A nanobody against the flagellar assembly protein FliW

The target is FliW, a flagellar assembly protein from Ignavibacteriota, or possibly one domain of it.

Target sequence: MKIQNKQFGEIEFEQNSVIKFDEGLLGFEELKQFLLITEKDGFFFWLTSIDQPEIIFPLFSIKLLNEELKPLESVEPFGIVKLDKEPQNITINLKAPVFIDQDNKIGYQKIVENEEYPVDYPLFTNN

The binder is a nanobody of 121 residues, with starting sequence: QVQLQESGGGLVQAGGSLRLSCAASGRTSSIIIMGWFRQAPGKEREFVAAIIWSRGNTNYADSVKGRFTISRDNAKNTVYLQMNSLKPEDTAVYYCAALSVTDDVRLQLYWGQGTQVTVSS

Predicted structure:
Amino acid sequence: MKIQNKQFGEIEFEQNSVIKFDEGLLGFEELKQFLLITEKDGFFFWLTSIDQPEIIFPLFSIKLLNEELKPLESVEPFGIVKLDKEPQNITINLKAPVFIDQDNKIGYQKIVENEEYPVDYPLFTNN
Amino acid sequence: QVQLQESGGGLVQAGGSLRLSCAASGRTSSIIIMGWFRQAPGKEREFVAAIIWSRGNTNYADSVKGRFTISRDNAKNTVYLQMNSLKPEDTAVYYCAALSVTDDVRLQLYWGQGTQVTVSS
Repeated sequence: MKIQNKQFGEIEFEQNSVIKFDEGLLGFEELKQFLLITEKDGFFFWLTSIDQPEIIFPLFSIKLLNEELKPLESVEPFGIVKLDKEPQNITINLKAPVFIDQDNKIGYQKIVENEEYPVDYPLFTNN
Repeated sequence: QVQLQESGGGLVQAGGSLRLSCAASGRTSSIIIMGWFRQAPGKEREFVAAIIWSRGNTNYADSVKGRFTISRDNAKNTVYLQMNSLKPEDTAVYYCAALSVTDDVRLQLYWGQGTQVTVSS
């Protein structure tokens, strides 16, 4: 199976690598099938829609961000990143984390009721 | 357009210490994460340590936790790797890496040329 997008070019994958989001993502509820692509650097993860491969969500692992932001879930929690050319404007959505279970190939997004986890947490503050 | 220059590699006996440095130049204001990777002969390049440039948060591979410390000097655009309690299995070429954001809002990973670390038994 293959998809193609501008960021990664051609991506060949097996059906068993597809991650199912039964309810999609907030604002993209119709997109239910994704690939999780990891660069060699291991810092960013790319949740790539199979049905609309041009739609790509930059993810950053909440575990890697800060020890004080410890997740309580057994699956890997990610925040969706809003990129910007100015590092200080880059934010991570801690309010609506994306949870991915790579072993069972399922994912979901939920809203966390904690005032310390805003929608637009500064990922990279002042340089 | 970020350039990275590693230094500090060399030969050291097991149990010893070594400090690597990596100086960044060029568009350094676009750097968001810096870190270290290593590649031993016949193995794939593996993550060692990283630091979020602006926040100072650190992350380490399990194999080096408690022995290695990554730090930064933002004024010098330099990242350091203090390697203590060195073991023969730490022998590798160590690469500095910088992740930066481009003007067209893409992530670009830059690599140094590497510095050899050899730990003798």

The site consists mostly of loops. FliW presents aromatic side chains at Phe43, Phe44, Trp46 and Phe60, a short helix carrying Leu64 and Leu65, the stretch from Leu83 to Ile90, and a tail running from Tyr121 to Thr125. Its charged residues include Glu39, Lys40 and Asp41. Numbering is sequential along each chain and follows no antibody scheme. All structures and outcomes here are model predictions, not experimental findings.

1. Arg106→Leu replaces a CDR3 residue that has no lasting contact with FliW. Predicted binding is unaffected, and the starting design is kept. The leucine only grazes target Lys6 and Gln7, probably burying too little surface to matter.

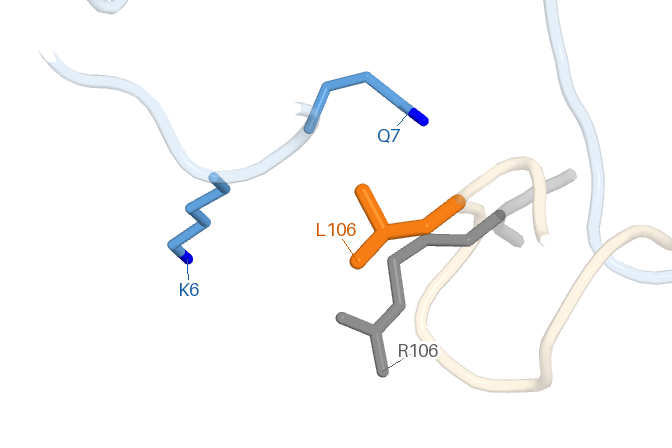
Arg106→Leu beside target Lys6 and Gln7, with the old side chain gray, the new one orange and target residues blue. In every panel, a dashed line is a polar contact in that particular model; the text goes by what most predictions agree on, which may be fewer bonds.

2. Arg55→Trp/Leu107→Trp alters both CDR2 and CDR3. Arg55 lies along the target's tail, hydrogen-bonding to Tyr121 and the backbone of Pro122, while Leu107 rests against target Phe44, Trp46 and Leu83. Relative to the starting design, predicted binding deteriorates sharply. The variant cannot be placed reliably on FliW, so its contacts are unknown. Lost hydrogen bonds or the bulk of either indole could be responsible.

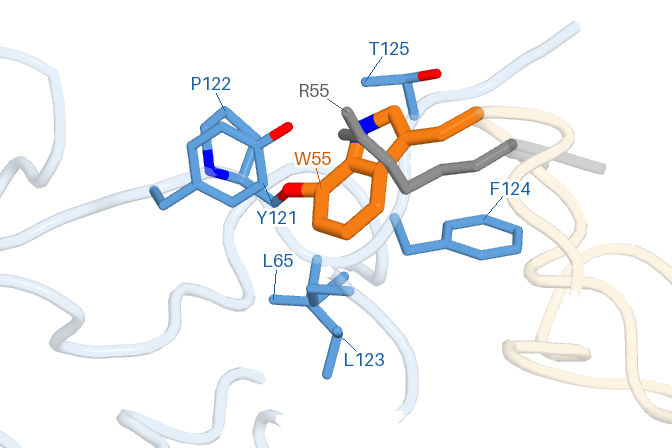
Arg55→Trp with the target's Leu65 and its tail from Tyr121 to Thr125.

3. Asn57→Ile replaces a CDR2 side chain that hydrogen-bonds to the backbone of target Leu65. The computed effect is neutral, and the replacement is not kept. Isoleucine makes a nonpolar contact with the same leucine, which may roughly repay the lost bond.

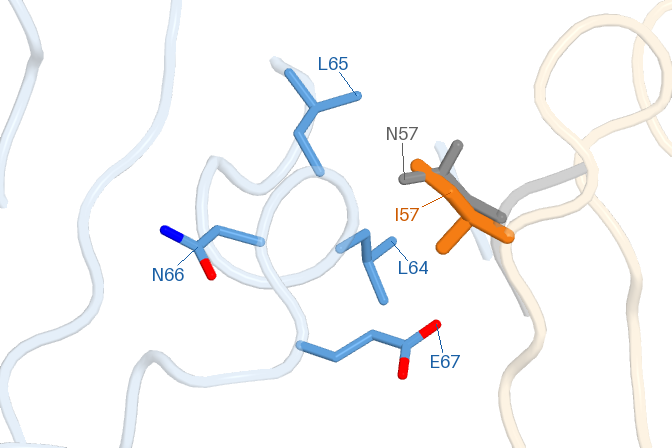
Asn57→Ile next to target Leu64, Leu65, Asn66 and Glu67.

4. Ile32→Leu reshapes a CDR1 residue that touches target Phe44, Pro87 and Phe124. Carrying it, the nanobody is predicted to bind more strongly, and this becomes the best design so far. Leucine retains Pro87 and Phe124 and trades Phe44 for Ile90. The two side chains are isomers, so the gain probably comes from shape: moving the branch away from the backbone may fit this nonpolar surface better.

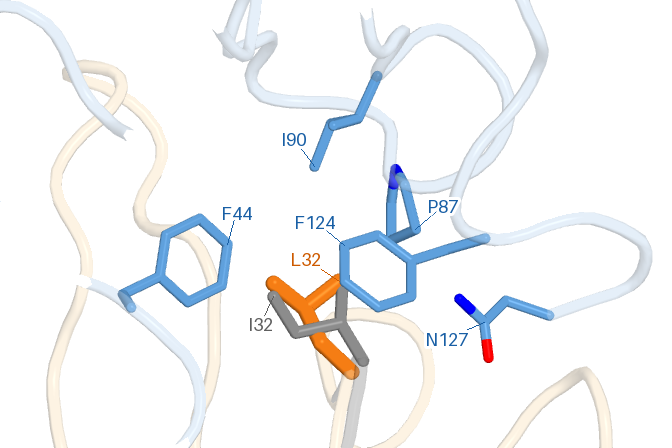
Ile32→Leu among target Phe44, Pro87, Ile90 and Phe124.

5. Ser30→Leu enlarges a CDR1 residue that only brushes target Pro87. Modelled binding suffers badly, and the replacement is set aside. Leu30 reaches target Lys85 and Pro87, but the nanobody moves, its Leu32 leaving Pro87 and its Ile52 leaving Phe124. In this background, the added contact seems to come at the expense of existing ones.

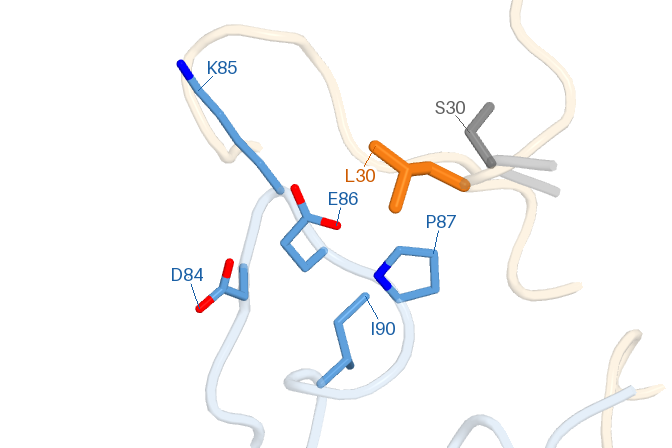
Ser30→Leu beside target Lys85, Glu86 and Pro87.

6. Leu32→Asn/Ser54→Asn changes CDR1 and CDR2 together. Leu32 touches target Pro87, Ile90 and Phe124, while Ser54 lies against the tail and hydrogen-bonds to the backbone of Thr125. Relative to the best design so far, predicted binding falls steeply. The nanobody is displaced, Asn32 retains only Phe124, and Asn54 skims the tail without the hydrogen bond. An amide is probably a poor partner for the nonpolar surface at position 32, though either replacement could account for the loss.

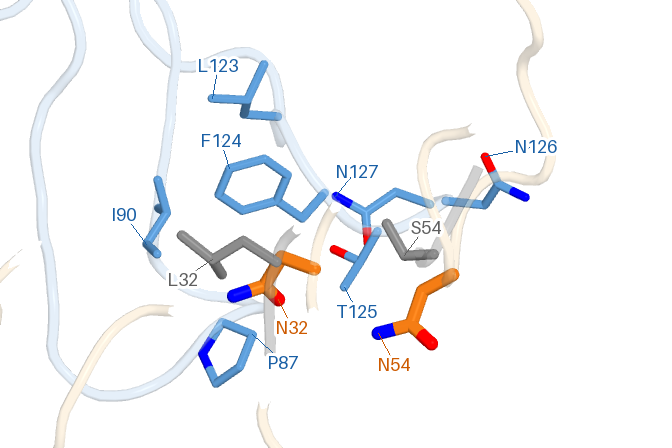
Leu32→Asn/Ser54→Asn with target Pro87, Ile90, Phe124 and Thr125.

7. Arg55→Ile/Leu107→Val shortens two side chains. Arg55 here leans on target Tyr121 and hydrogen-bonds to the backbone of Pro122 and Leu123, and Leu107 touches target Phe44 and Trp46. The computed effect is strongly unfavorable. Ile55, which has no side-chain donor, makes only glancing contacts, while Val107 still meets both aromatics and adds Leu83. The lost backbone bonds are the more visible cost, but the valine may contribute too.

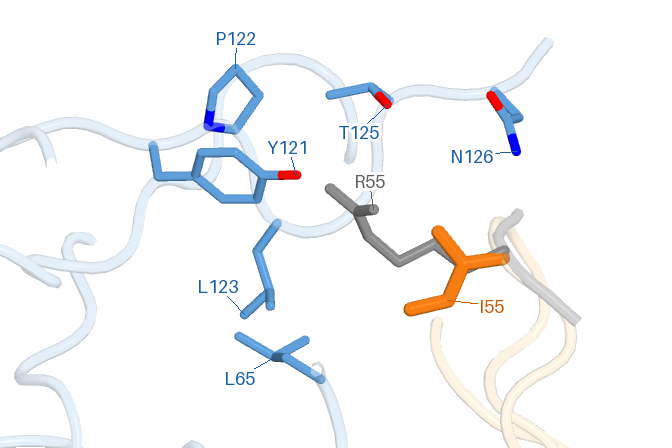
Arg55→Ile near target Leu65, Tyr121, Pro122 and Leu123.

8. Ser30→Leu/Leu99→Gly adds bulk in CDR1, where Ser30 brushes target Pro87, and removes it in CDR3, where Leu99 touches target Asp41 and Phe44. This variant is predicted to bind more strongly, and both replacements are carried forward. Leu30 again meets Lys85 and Pro87, while Gly99 lies lightly against Phe43 and Phe44. The nanobody resettles: its Leu32 moves from target Pro87 and Ile90 to Phe44 and Leu123, and its Ile33 also reaches Phe44. Since Leu30 alone is strongly unfavorable in the predictions, the glycine makes the difference, plausibly by leaving room for this arrangement. Its effect without Leu30 is untested.

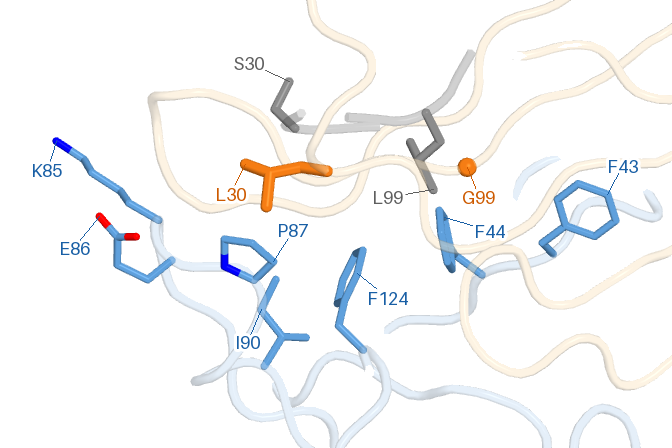
Ser30→Leu/Leu99→Gly with target Phe43, Phe44, Lys85 and Pro87.

9. Leu30→Lys/Gly35→Leu changes two CDR1 positions, the leucine resting on target Lys85 and Pro87 and the glycine just reaching target Phe43. Predicted binding suffers greatly. Lys30 forms a salt bridge with Glu86 and a hydrogen bond to the backbone of Lys85. Leu35 presses against Phe43, while the binder's Phe37 loses Gly42 and Phe43. Crowding there may outweigh an exposed ion pair, although the two effects are not separated.

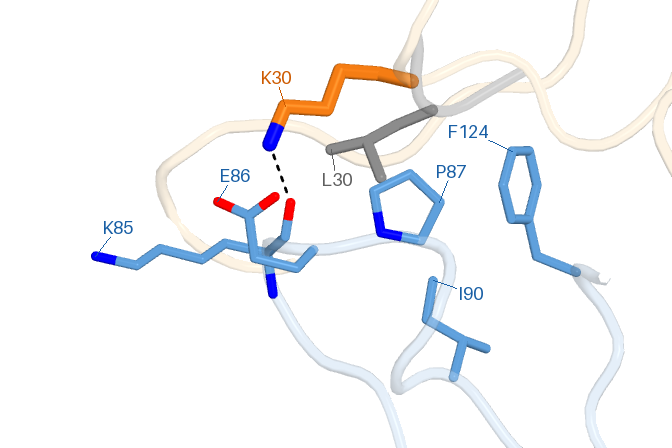
Leu30→Lys beside target Lys85, Glu86 and Pro87.

10. Leu107→Met replaces the CDR3 side chain now seated against target Phe44, Trp46, Pro58 and Leu83. Modelled binding is essentially unchanged, so leucine stays. Methionine touches the same residues, and its flexible, unbranched chain apparently fills the hollow about as well.

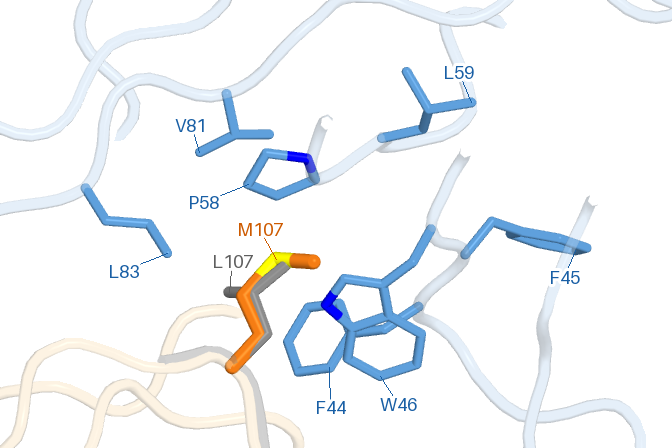
Leu107→Met among target Phe44, Trp46, Pro58 and Leu83.

11. Arg27→Ile/Ser54→Gln involves a CDR1 arginine with no regular target partner and the CDR2 serine that touches target Phe124 and hydrogen-bonds to Thr125, including its backbone. The computed effect is favorable, and this variant becomes the best design so far. Ile27 also stays clear of FliW, and Gln54 preserves the serine's interactions. Nearby, the binder's Leu30 gains target Phe124 and its Leu32 gains Phe60. The longer glutamine may let the loops settle while still holding Thr125, but the contacts do not show which replacement matters.

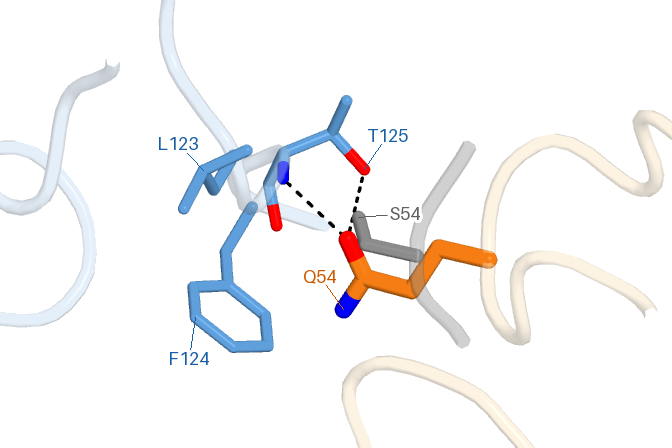
Ser54→Gln against target Leu123, Phe124 and Thr125.

12. Val101→Arg/Gln108→Lys adds positive charge to CDR3. Val101 nestles among target Leu83, Ile90 and Phe124, whereas Gln108 only skirts target Phe44. The variant is expected to bind far more weakly. Arg101 leaves the nonpolar cluster for Lys85, hydrogen-bonding to its backbone, and the binder's Leu30 loses Pro87 and Phe124. Lys108 remains as peripheral as the glutamine, so the vacated cluster is the likelier cause, though unproven.

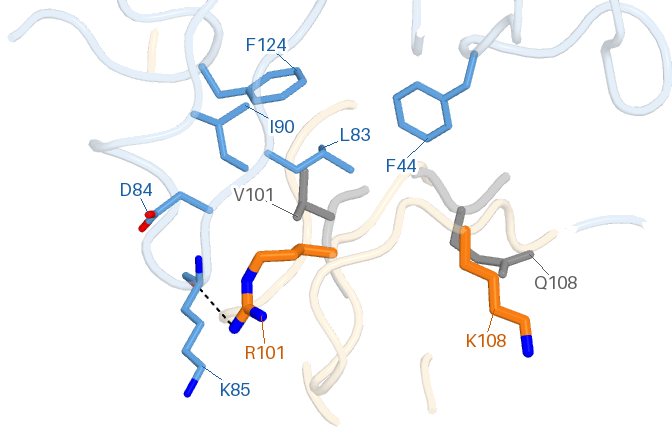
Val101→Arg/Gln108→Lys with target Phe44, Leu83, Lys85, Ile90 and Phe124.

13. Gly99→Arg puts a long, charged side chain where CDR3 lightly meets target Phe43 and Phe44. Predicted binding suffers severely. The arginine forms salt bridges with Glu39 and Asp41 and touches Phe44, but the nanobody is reseated. Its Leu30 loses target Phe124, and its Leu32 leaves Phe44 and Phe60 for Pro87 and Ile90. As with leucine at 99, bulk seems incompatible with the arrangement that suits Leu30, and the ion pairs do not compensate.

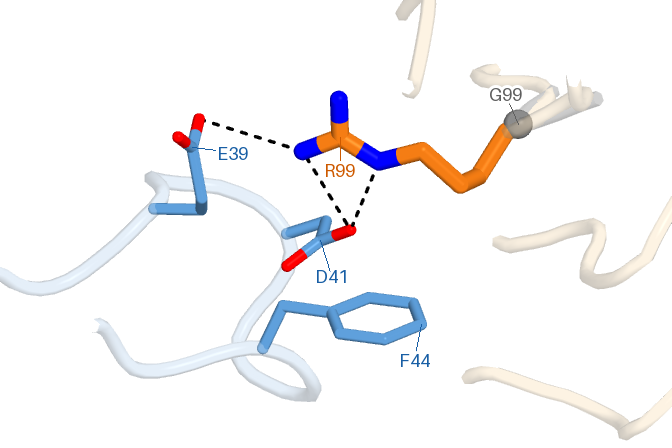
Gly99→Arg near target Glu39, Asp41 and Phe44, with the old binder laid onto the new pose.

14. Leu30→Phe/Leu109→Pro replaces a CDR1 leucine spanning target Pro87 and Phe124 and a CDR3 leucine covering target Gly42 and Phe43. Relative to the best design so far, modelled binding deteriorates greatly. Phe30 keeps only Pro87, Pro109 touches Glu39 instead of the leucine's partners, and the binder's Leu32 slips off Phe44, Phe60 and Leu123. Either the rigid aromatic ring or proline's constraint on the backbone could spoil the fit.

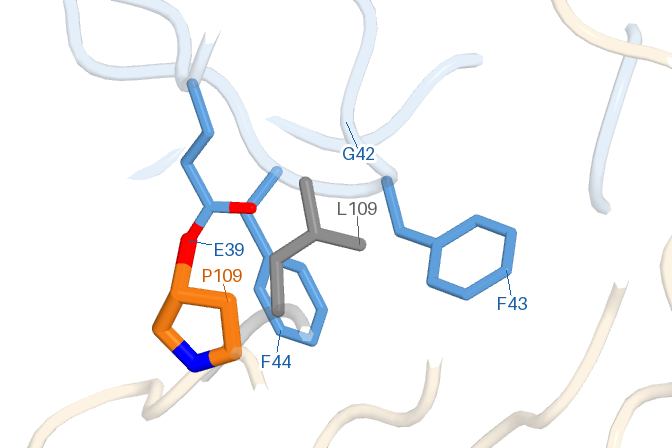
Leu109→Pro beside target Glu39, Gly42, Phe43 and Phe44.

15. Ala50→Arg/Ser100→Gln enlarges a CDR2 alanine that lies against target Phe43 and a CDR3 serine that grazes target Phe44. The predicted effect is strongly unfavorable. Arg50 touches Phe43 and Leu64 without finding a salt bridge, and the binder's Ile33 loses Leu64, while Gln100 remains marginal. An unpaired charge on a nonpolar surface is a plausible cause, though the arginine is not tested alone.

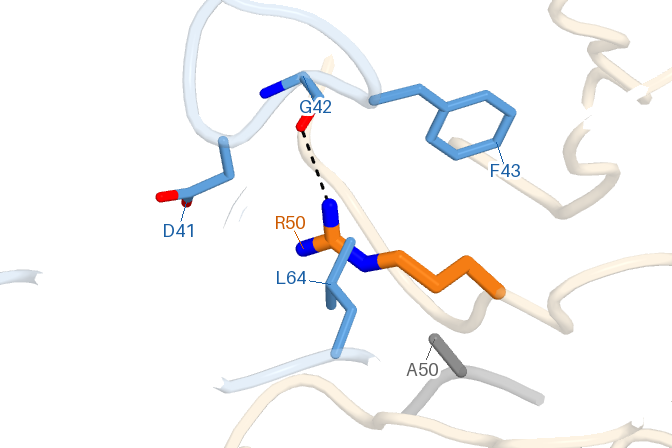
Ala50→Arg with target Asp41, Gly42, Phe43 and Leu64.

16. Leu107→Ile moves the branch of a CDR3 side chain that now touches target Phe44 and Leu83. The variant is predicted to be a much weaker binder. Isoleucine keeps both partners and adds Trp46, so its own contacts do not explain the loss. In CDR1, however, Leu30 loses target Phe124 and Leu32 loses Phe44 and Phe60. Branching next to the backbone may disturb CDR3 and its neighbors, which would fit both the tolerated methionine and the poor result of the variant containing valine.

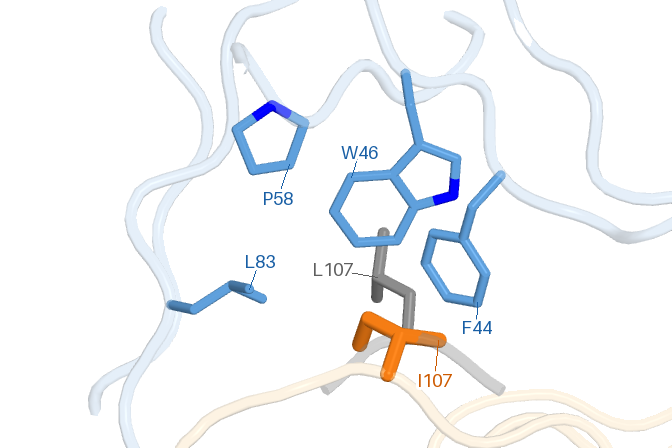
Leu107→Ile among target Phe44, Trp46, Pro58 and Leu83.

17. Leu30→Lys/Leu107→Ile changes the CDR1 contact with target Pro87 and Phe124 along with the CDR3 contact with target Phe44 and Leu83. Computed binding suffers heavily. Lys30 keeps Pro87 and hydrogen-bonds to the backbone of Lys85 but gives up Phe124, and Ile107 again adds Trp46. Isoleucine alone already causes a large predicted loss, so this shows only that lysine does not rescue it.

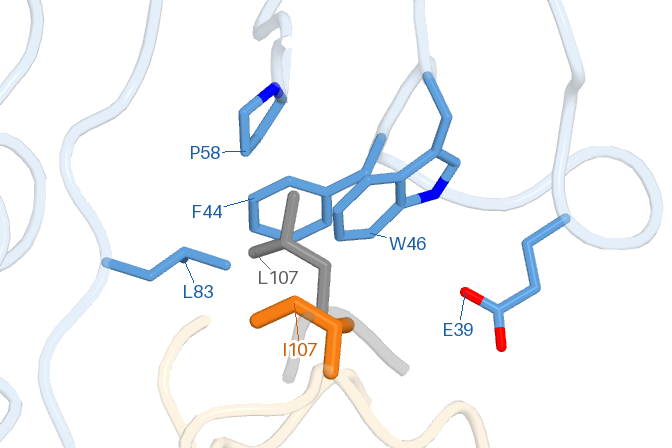
Leu107→Ile with target Glu39, Phe44, Trp46, Pro58 and Leu83.

The best design overall is variant 11, which differs from the start by Arg27→Ile/Ser30→Leu/Ile32→Leu/Ser54→Gln/Leu99→Gly. It is predicted to bind far better than the starting design, and its interface is modelled with confidence.

Final sequence: QVQLQESGGGLVQAGGSLRLSCAASGITSLILIMGWFRQAPGKEREFVAAIIWQRGNTNYADSVKGRFTISRDNAKNTVYLQMNSLKPEDTAVYYCAAGSVTDDVRLQLYWGQGTQVTVSS

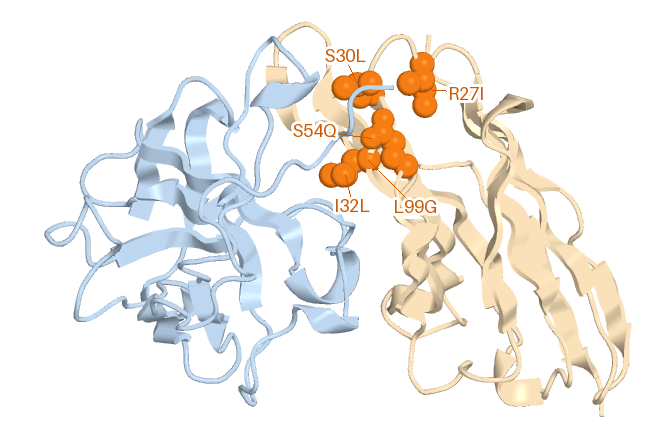
The whole final complex, with FliW pale blue, the nanobody pale orange and the side chains that differ from the start shown as orange spheres.

Against this site on FliW, the predictions favor closely fitted nonpolar side chains. Binder Leu30, Leu32 and Val101 gather around target Phe124, with Leu32 also reaching Phe44 and Phe60. Leucine at 30 is favored only in company with glycine at 99. Target Phe43 is covered by binder Ile33, Phe37, Phe47, Ala50 and Leu109, and position 107 suits leucine or methionine against target Phe44 and Leu83. Along the target's tail, the favored designs keep hydrogen-bonding side chains: arginine at 55 for the backbone of Pro122 and Leu123, and glutamine or serine at 54 for Thr125. Binder positions 57 and 106 each tolerate the nonpolar residue tried, with no predicted gain.

The predictions most clearly disfavor arginine at binder position 99 and isoleucine at 107. Paired replacements also suggest avoiding bulk at 35 and 50, polar or charged residues at 32 and 101, proline at 109, and the loss of Arg55. New salt bridges at the rim bring no predicted benefit in these variants, where they come with disturbed packing against the target's aromatic residues.